# Residue replacements in a minibinder against a BRCT domain-containing protein

The target was a BRCT domain-containing protein from Neisseriaceae.

Target sequence: MYIQFIYTNKEGITAEKNVRGISANETHLQAFDSKEKIVKTFILNSIQNSEITIQETGEIITVKNLDKYLPLFEPSYPKKNRHPDKLQICFTGFSKERRDYLEELANNIDMLWVTKQAGKNLKILVCGNNAGPKKIDQAIENKATIWNEGNFLEWIEKTIT

Starting binder sequence: HLSEKERKKLYDELLALIRSEIRKYEAKGGEEGEDEVDKLKRVERVLLKAGPSSEIFKNAVQNVEDKDAPSLLFFFKNNLEDLEDEAAALN

The two are predicted to dock like this:
Amino acid sequence: MYIQFIYTNKEGITAEKNVRGISANETHLQAFDSKEKIVKTFILNSIQNSEITIQETGEIITVKNLDKYLPLFEPSYPKKNRHPDKLQICFTGFSKERRDYLEELANNIDMLWVTKQAGKNLKILVCGNNAGPKKIDQAIENKATIWNEGNFLEWIEKTIT
Amino acid sequence: HLSEKERKKLYDELLALIRSEIRKYEAKGGEEGEDEVDKLKRVERVLLKAGPSSEIFKNAVQNVEDKDAPSLLFFFKNNLEDLEDEAAALN
């Protein structure tokens, strides 16, 4: 999604920005600046009148409503698979002590790579009783296998032996 | 246009912000707090390995419109895996 806005930086320089949206949170926007050919980070509160123009439609939206349009943003690039020979595994919905224990078990297995996020390269999500919908939905979207703790422990027993 | 002195000051402000954020999320606790502390500690490791005069930090400053610690922290969080790979290539 291509957007346009007027921006005043902390040096007091005001300029029109024409950028492709990459990501945002409640305070900052990351976008690709087509003119400078570089990714830039902007403070949302420094956007003049809190007004962002969607370039494709001419629609003017507010910074407050930007979150409704984030699904139309395109990431800069897919993340590289840094360890293509390893299975990425994430543990969610456990107590801290139990999560630390399970992660330590996984860290001792050369074919596993423990992550804290359910990213695009995730292969296995191990869910405890308190697993939240966000990580589960991301794991499903990324076609990861979803296990309970027993599935993981049984797999370790079979794989190590 | 940042001088080496100004860049060093910004680097130190960023480290202070990261350490403050780590304490905040450690106190918050829970899985969300643990995940955020992990990310923040990874950013800290990249910064400590790179240093304020590194190309990693000089380039990061060019990737933020406002030369302040919060904007740099957002940039480091969003590009963390790539920046970790760059830091690992340093001797």
């Amino acid at each position: 999604m291509y957007i346009q806005f007027i921006y005043t930086n902390k040096e007091g320089i005001t300029a029109e920005k024409n950028v492709r949206g990459i990501s945002a949170n409640e305070t900052h926007l990351q976008a690709f600046d087509s003119k400078e050919k570089i990714v830039k980070t902007f403070i949302l509160n420094s956007i003049q009148n809190s007004e962002i123009t969607i370039q494709e439609t001419g629609e003017i939206i507010t910074v407050k409503n930007l979150d409704k349009y984030l699904p139309l943003f395109e990431p800069s690039y897919p993340k590289k698979n840094r360890h293509p020979d390893k299975l990425q595994i994430c543990f969610t919905g456990f107590s801290k002590e139990r999560r630390d224990y399970l992660e330590e078990l996984a860290n001792n297995i050369d074919m596993l790579w423990v992550t804290k996020q359910a990213g695009k390269n995730l292969k296995i999500l191990v869910c405890g009783n308190n697993a939240g919908p966000k990580k589960i939905d991301q794991a499903i979207e990324n076609k990861a296998t979803i296990w309970n703790e027993g599935n993981f422990l049984e797999w370790i027993e079979k794989t190590i032996t | 246009h940042l001088s080496e002195k100004e860049r060093k000051k910004l680097y130190d402000e960023l480290l202070a912000l990261i350490r403050s954020e780590i304490r905040k999320y450690e106190a918050k606790g829970g899985e969300e707090g643990e995940d955020e502390v992990d990310k923040l500690k990874r950013v800290e490791r990249v910064l400590l390995k790179a240093g304020p005069s590194s190309e990693i930090f000089k380039n990061a400053v060019q990737n933020v419109e406002d030369k302040d610690a919060p904007s740099l922290l957002f940039f480091f969080k969003n590009n963390l895996e790539d920046l970790e790979d760059e830091a690992a290539a340093l001797n």

All structures and outcomes described here were predicted by computation, and none was measured in an experiment.

## 1. E31W + E65Y

E31W + E65Y was predicted to impair binding severely relative to the starting binder, the initial reference. In helix 2, binder E31 had hydrogen-bonded to target T92 and the G93 backbone and formed salt bridges with R99 and K135. Binder loop residue E65 had paired with target K17 and K40. The design could not be placed reliably on the target. Aromatic rings probably suited these cationic sites poorly, although neither replacement could be blamed individually.

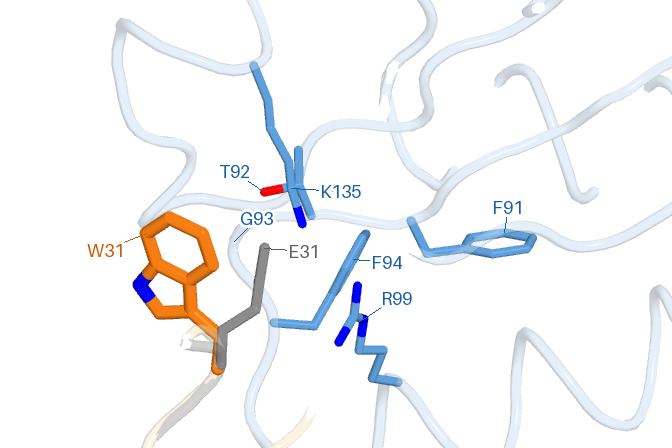
E31W overlaid on the reference pose, with the old side chain gray, the new one orange and target F91, T92, G93, F94, R99 and K135 blue. These views use one predicted model apiece and draw its polar contacts as dashes; the text counts only contacts that most of the models share.

## 2. E34N + E65A

E34N + E65A ranked far lower than the reference. Binder E34, in helix 2, had rested against target K96 and paired with R99. Besides its salt bridges, binder E65 had hydrogen-bonded to target N9 and lain against Y7 and F42. No dependable binding mode emerged, plausibly because both replacements removed negative charge facing basic residues.

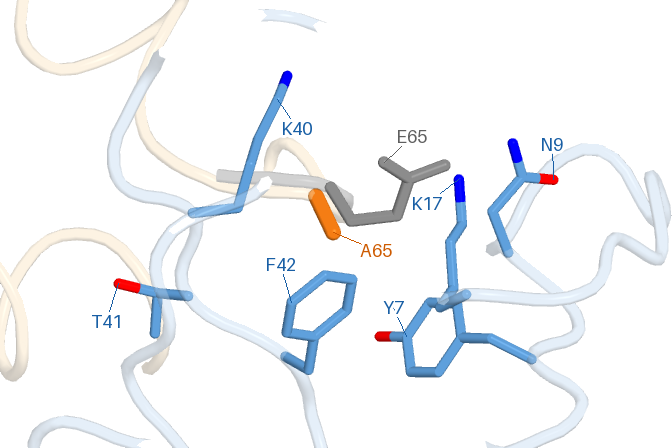
E65A with target Y7, N9, K17, K40, T41 and F42.

## 3. D82E

D82E was predicted to improve binding. The aspartate, in binder helix 4, had made no persistent target contact, whereas glutamate formed a salt bridge with target K79. The additional methylene presumably brought the same charge within reach of the lysine. This design became the reference.

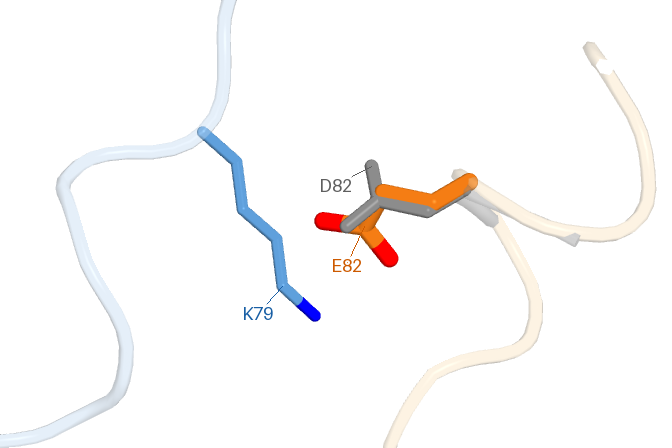
D82E with target K79.

## 4. E82Y

E82Y gave a predicted loss. Tyrosine settled against target Y77 but gave up the salt bridge to K79, suggesting that aromatic packing was worth less here than the ion pair. The binder kept E82.

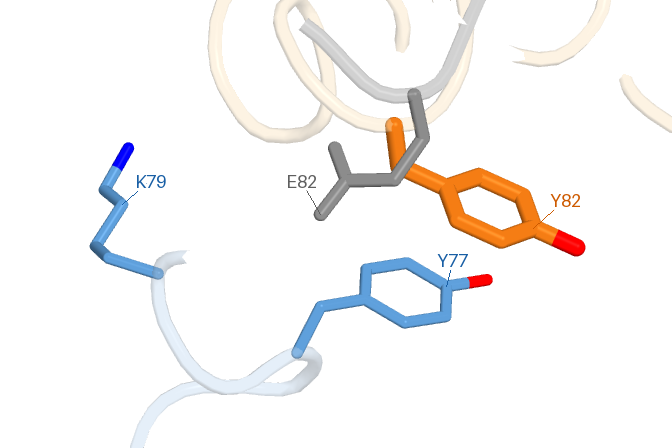
E82Y with target Y77 and K79.

## 5. N63S + E81D

N63S + E81D ranked higher and became the reference. In helix 4, binder E81 had only rested against target R82, while the shorter aspartate also formed a salt bridge with it. At the end of helix 3, binder S63 kept the main-chain pairing with target T41 but lost asparagine's contact with I38 and hydrogen bond to the V39 backbone. Binder V64 also loosened from target T41. The new ion pair may have outweighed these losses, but the replacements were not tested separately.

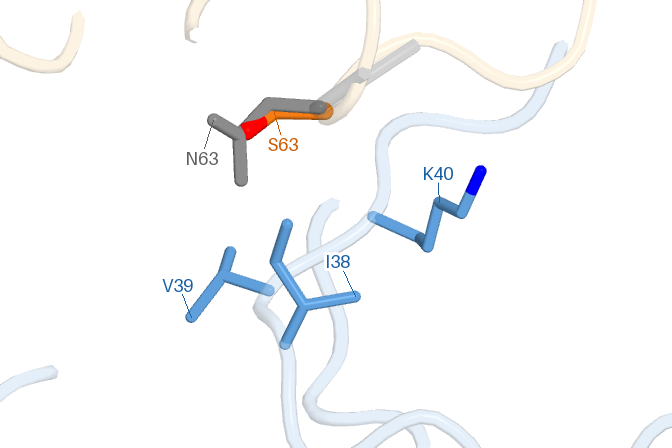
N63S with target I38, V39 and K40.

## 6. D35E

D35E was predicted to be deleterious. Binder D35, in helix 2, had bridged target R99 and K135. Glutamate kept the K135 pairing but lost R99 and lay against target K116 and Q117. The contacts of binder E34 with target K96 and binder E82 with target K79 also disappeared. With charge unchanged, the extra length was the likely fault.

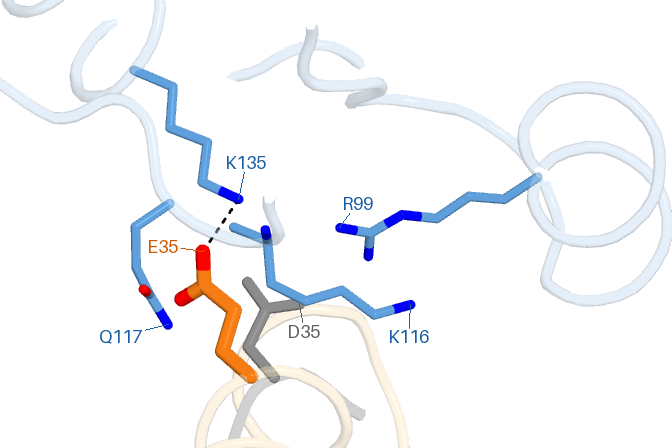
D35E with target R99, K116, Q117 and K135.

## 7. E31Y + E65Q

A large predicted loss followed E31Y + E65Q. The modelled complex was too uncertain for new contacts to be assigned. Glutamine preserved the approximate shape of binder E65 but could not form its salt bridges to target K17 and K40, and tyrosine likewise lacked the charge to pair with target R99 and K135. Either change might have been responsible.

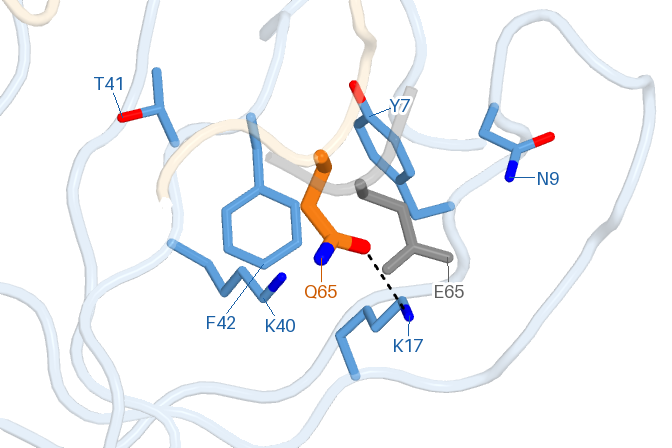
E65Q with target Y7, N9, K17, K40, T41 and F42.

## 8. E65W + K67Q

The loop replacements E65W + K67Q were predicted to impair binding strongly. Tryptophan retained the main-chain bond to target T41 and lay against Y7, K17, K40 and F42, but the salt bridges and the hydrogen bond to N9 were gone. K67Q removed a positive charge near target K40 without adding a lasting contact, and binder E82 lost target K79. Aromatic packing and reduced repulsion apparently could not compensate for the missing polar interactions.

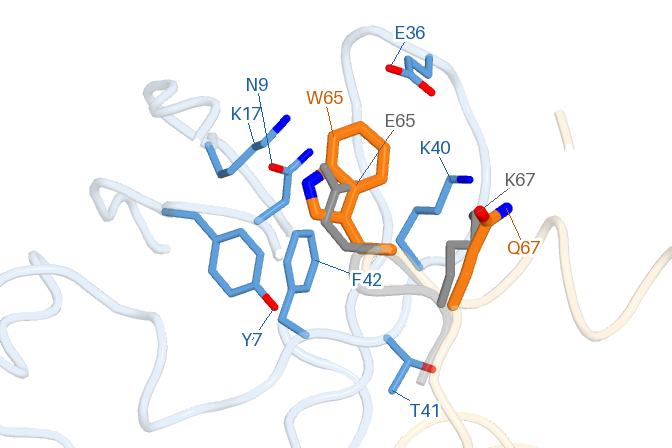
E65W + K67Q with target Y7, N9, K17, E36, K40, T41 and F42.

## 9. E31Q + N79Q

The design carrying E31Q + N79Q ranked far lower. Although similar in size to glutamate, binder Q31 held none of the contacts with target T92, G93, R99 and K135, and binder D35 also lost R99. Position 79, in binder helix 4, only grazed the target before and after, while neighboring N78 traded a hydrogen bond to target S23 for packing against Q30. The contacts pointed to the lost charge at position 31, without excluding a contribution from N79Q.

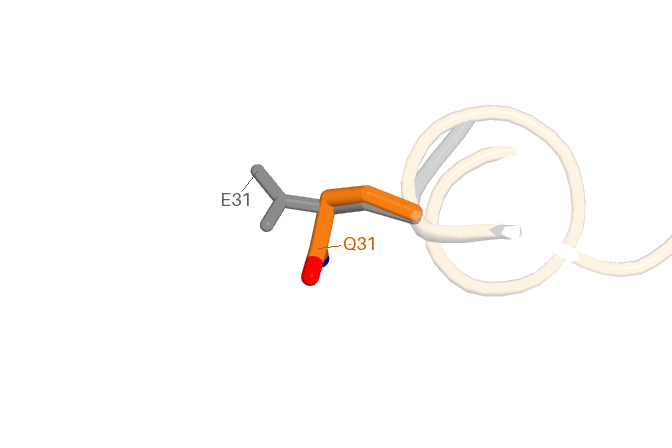
E31Q with the reference binder overlaid on the new pose and no target residue near enough to draw.

## 10. E31L

E31L alone was predicted to be strongly deleterious. Leucine found no stable partner, and the binder shifted on the target. Binder E34 and D35 both lost target R99, and E34 also left K96. New contacts of binder V64, N79 and E86 with target T41, Y77 and R82, respectively, did not compensate. This suggested that the E31 carboxylate helped hold helix 2 in place.

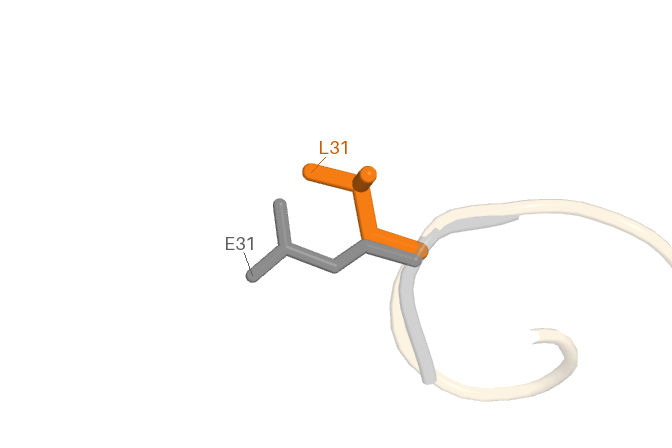
E31L with the reference binder superposed on the new pose and no target residue within drawing range.

## 11. E31M

E31M also produced a large predicted loss. Despite its flexibility, methionine made no sustained target contact. Binder E34 disengaged from target K96 and R99, as did binder D38 from target K116, although binder V64 regained target T41. As with leucine, a nonpolar side chain seemed unable to replace the acid's polar network.

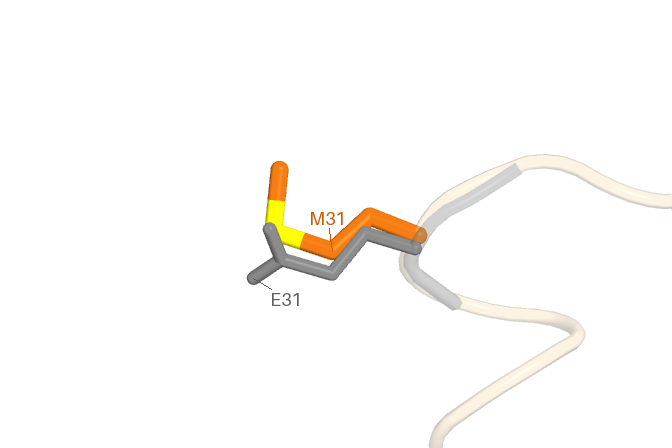
E31M with the reference binder overlaid on the new pose and no target residue close enough to show.

## 12. D38Q + D85E

D38Q + D85E ranked far below the reference. In helix 2, binder D38 had rested against target K116, which glutamine no longer engaged. In helix 4, binder D85 had packed and paired with target R82, which the longer glutamate merely brushed. Binder E34 switched its salt bridge from target R99 to K96, and binder E82 lost target K79. Both helices were disturbed, so the cost could not be assigned to one replacement.

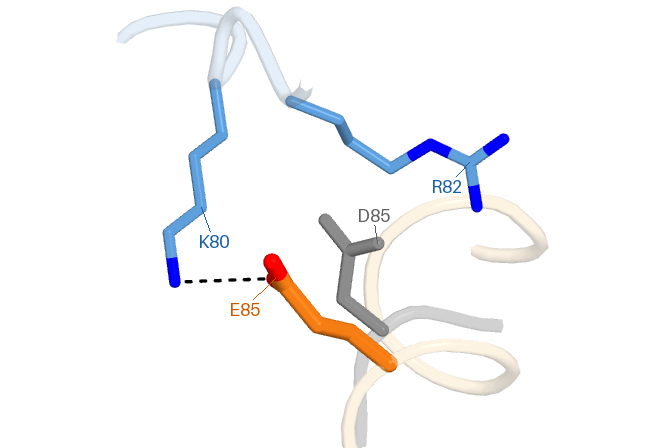
D85E with target K80 and R82.

## 13. D35A + S71N

D35A + S71N was predicted to impair binding greatly. Alanine removed the carboxylate that had paired with target R99 and K135, and asparagine replaced a small helix 4 hydroxyl that had hydrogen-bonded to target H28. Either could have mattered, and no reliable arrangement of the complex was available to distinguish them.

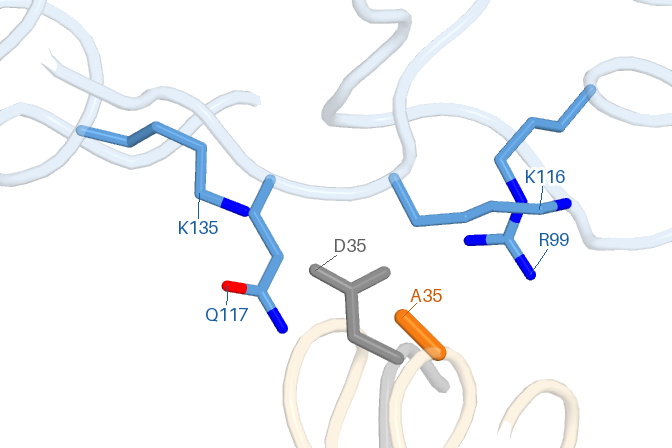
D35A with target R99, K116, Q117 and K135.

## 14. E84D

With E84D, the design ranked lower. Binder E84, in helix 4, had lain against target R82 and formed a salt bridge with it, whereas aspartate made only marginal contact. This position probably needed glutamate's length to reach the arginine.

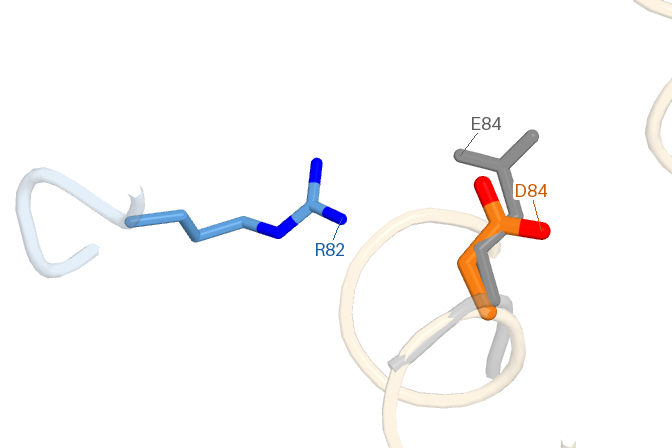
E84D with target R82.

## 15. V64T + F74N

V64T + F74N gave a predicted gain and became the reference. In the binder loop, threonine only skimmed target K40 and T41, as valine had. In helix 4, binder F74 had covered target N25, H28, Q30 and T41, of which asparagine retained H28 and T41. Binder N78 gained packing against target Q30 and lost its hydrogen bond to S23. A smaller, polar residue may have suited this polar surface, but the contacts did not clearly explain the gain.

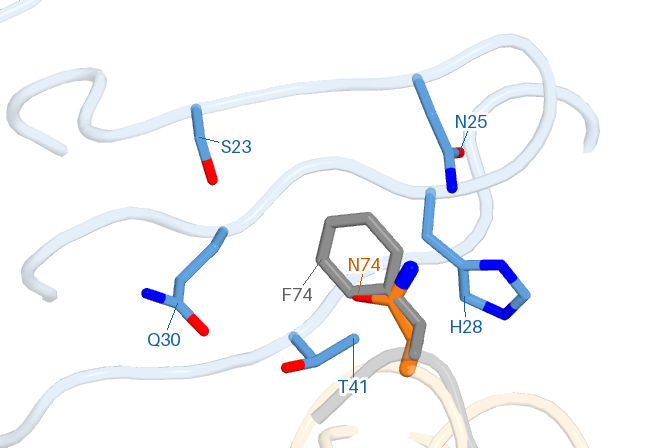
F74N with target S23, N25, H28, Q30 and T41.

## 16. T64V + D81E

T64V + D81E, which restored the starting residue at each position, was predicted to be strongly deleterious. Valine packed against target T41, but glutamate lost the packing and salt bridge that binder D81 had made with target R82. Binder D85 gained packing against that arginine, and binder E65 lost packing against target N9. Together with design 5, this suggested a preference for aspartate at position 81, although both comparisons involved a second replacement.

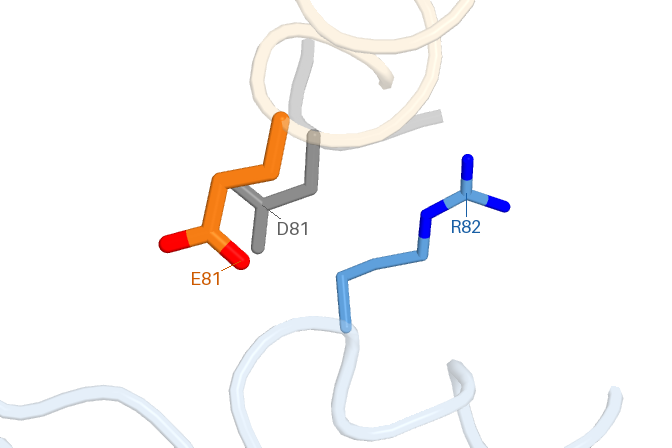
D81E with target R82.

## Final design and predicted preferences

Design 15 was the best overall. It carried N63S + V64T + F74N + E81D + D82E, ranked far higher than the starting binder and had a confidently predicted interface.

Final binder sequence: HLSEKERKKLYDELLALIRSEIRKYEAKGGEEGEDEVDKLKRVERVLLKAGPSSEIFKNAVQSTEDKDAPSLLNFFKNNLDELEDEAAALN

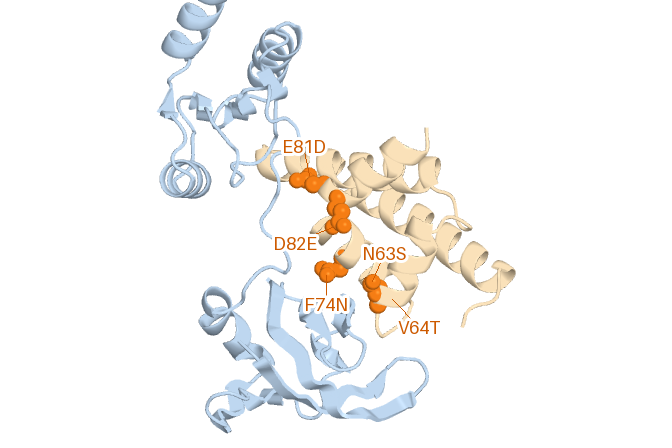
The final complex, with the target pale blue, the binder pale orange and side chains that differ from the start as orange spheres.

The predictions favored acidic side chains of the appropriate length opposite the target's basic patches. In binder helix 2, the clearest preferences were glutamate at 31, engaging target T92, G93, R99 and K135, and aspartate at 35, with binder E34 and D38 adding contacts. In the loop, binder E65 paired with target K17 and K40, and every design replacing it ranked far lower, though always with another change. Binder S63 and E65 also bonded to the target T41 backbone, while binder D66 and D68, never varied, engaged target K10.

In binder helix 4, the favored arrangement was D81, E84 and D85 around target R82. Glutamate was preferred at 82, although its salt bridge to target K79 did not persist in the final model. Small polar residues at binder positions 63, 64, 71 and 74 were supported only by paired replacements. The predictions argued against uncharged residues at binder positions 31 and 65, whether aromatic, aliphatic or amide, and against treating aspartate and glutamate as interchangeable.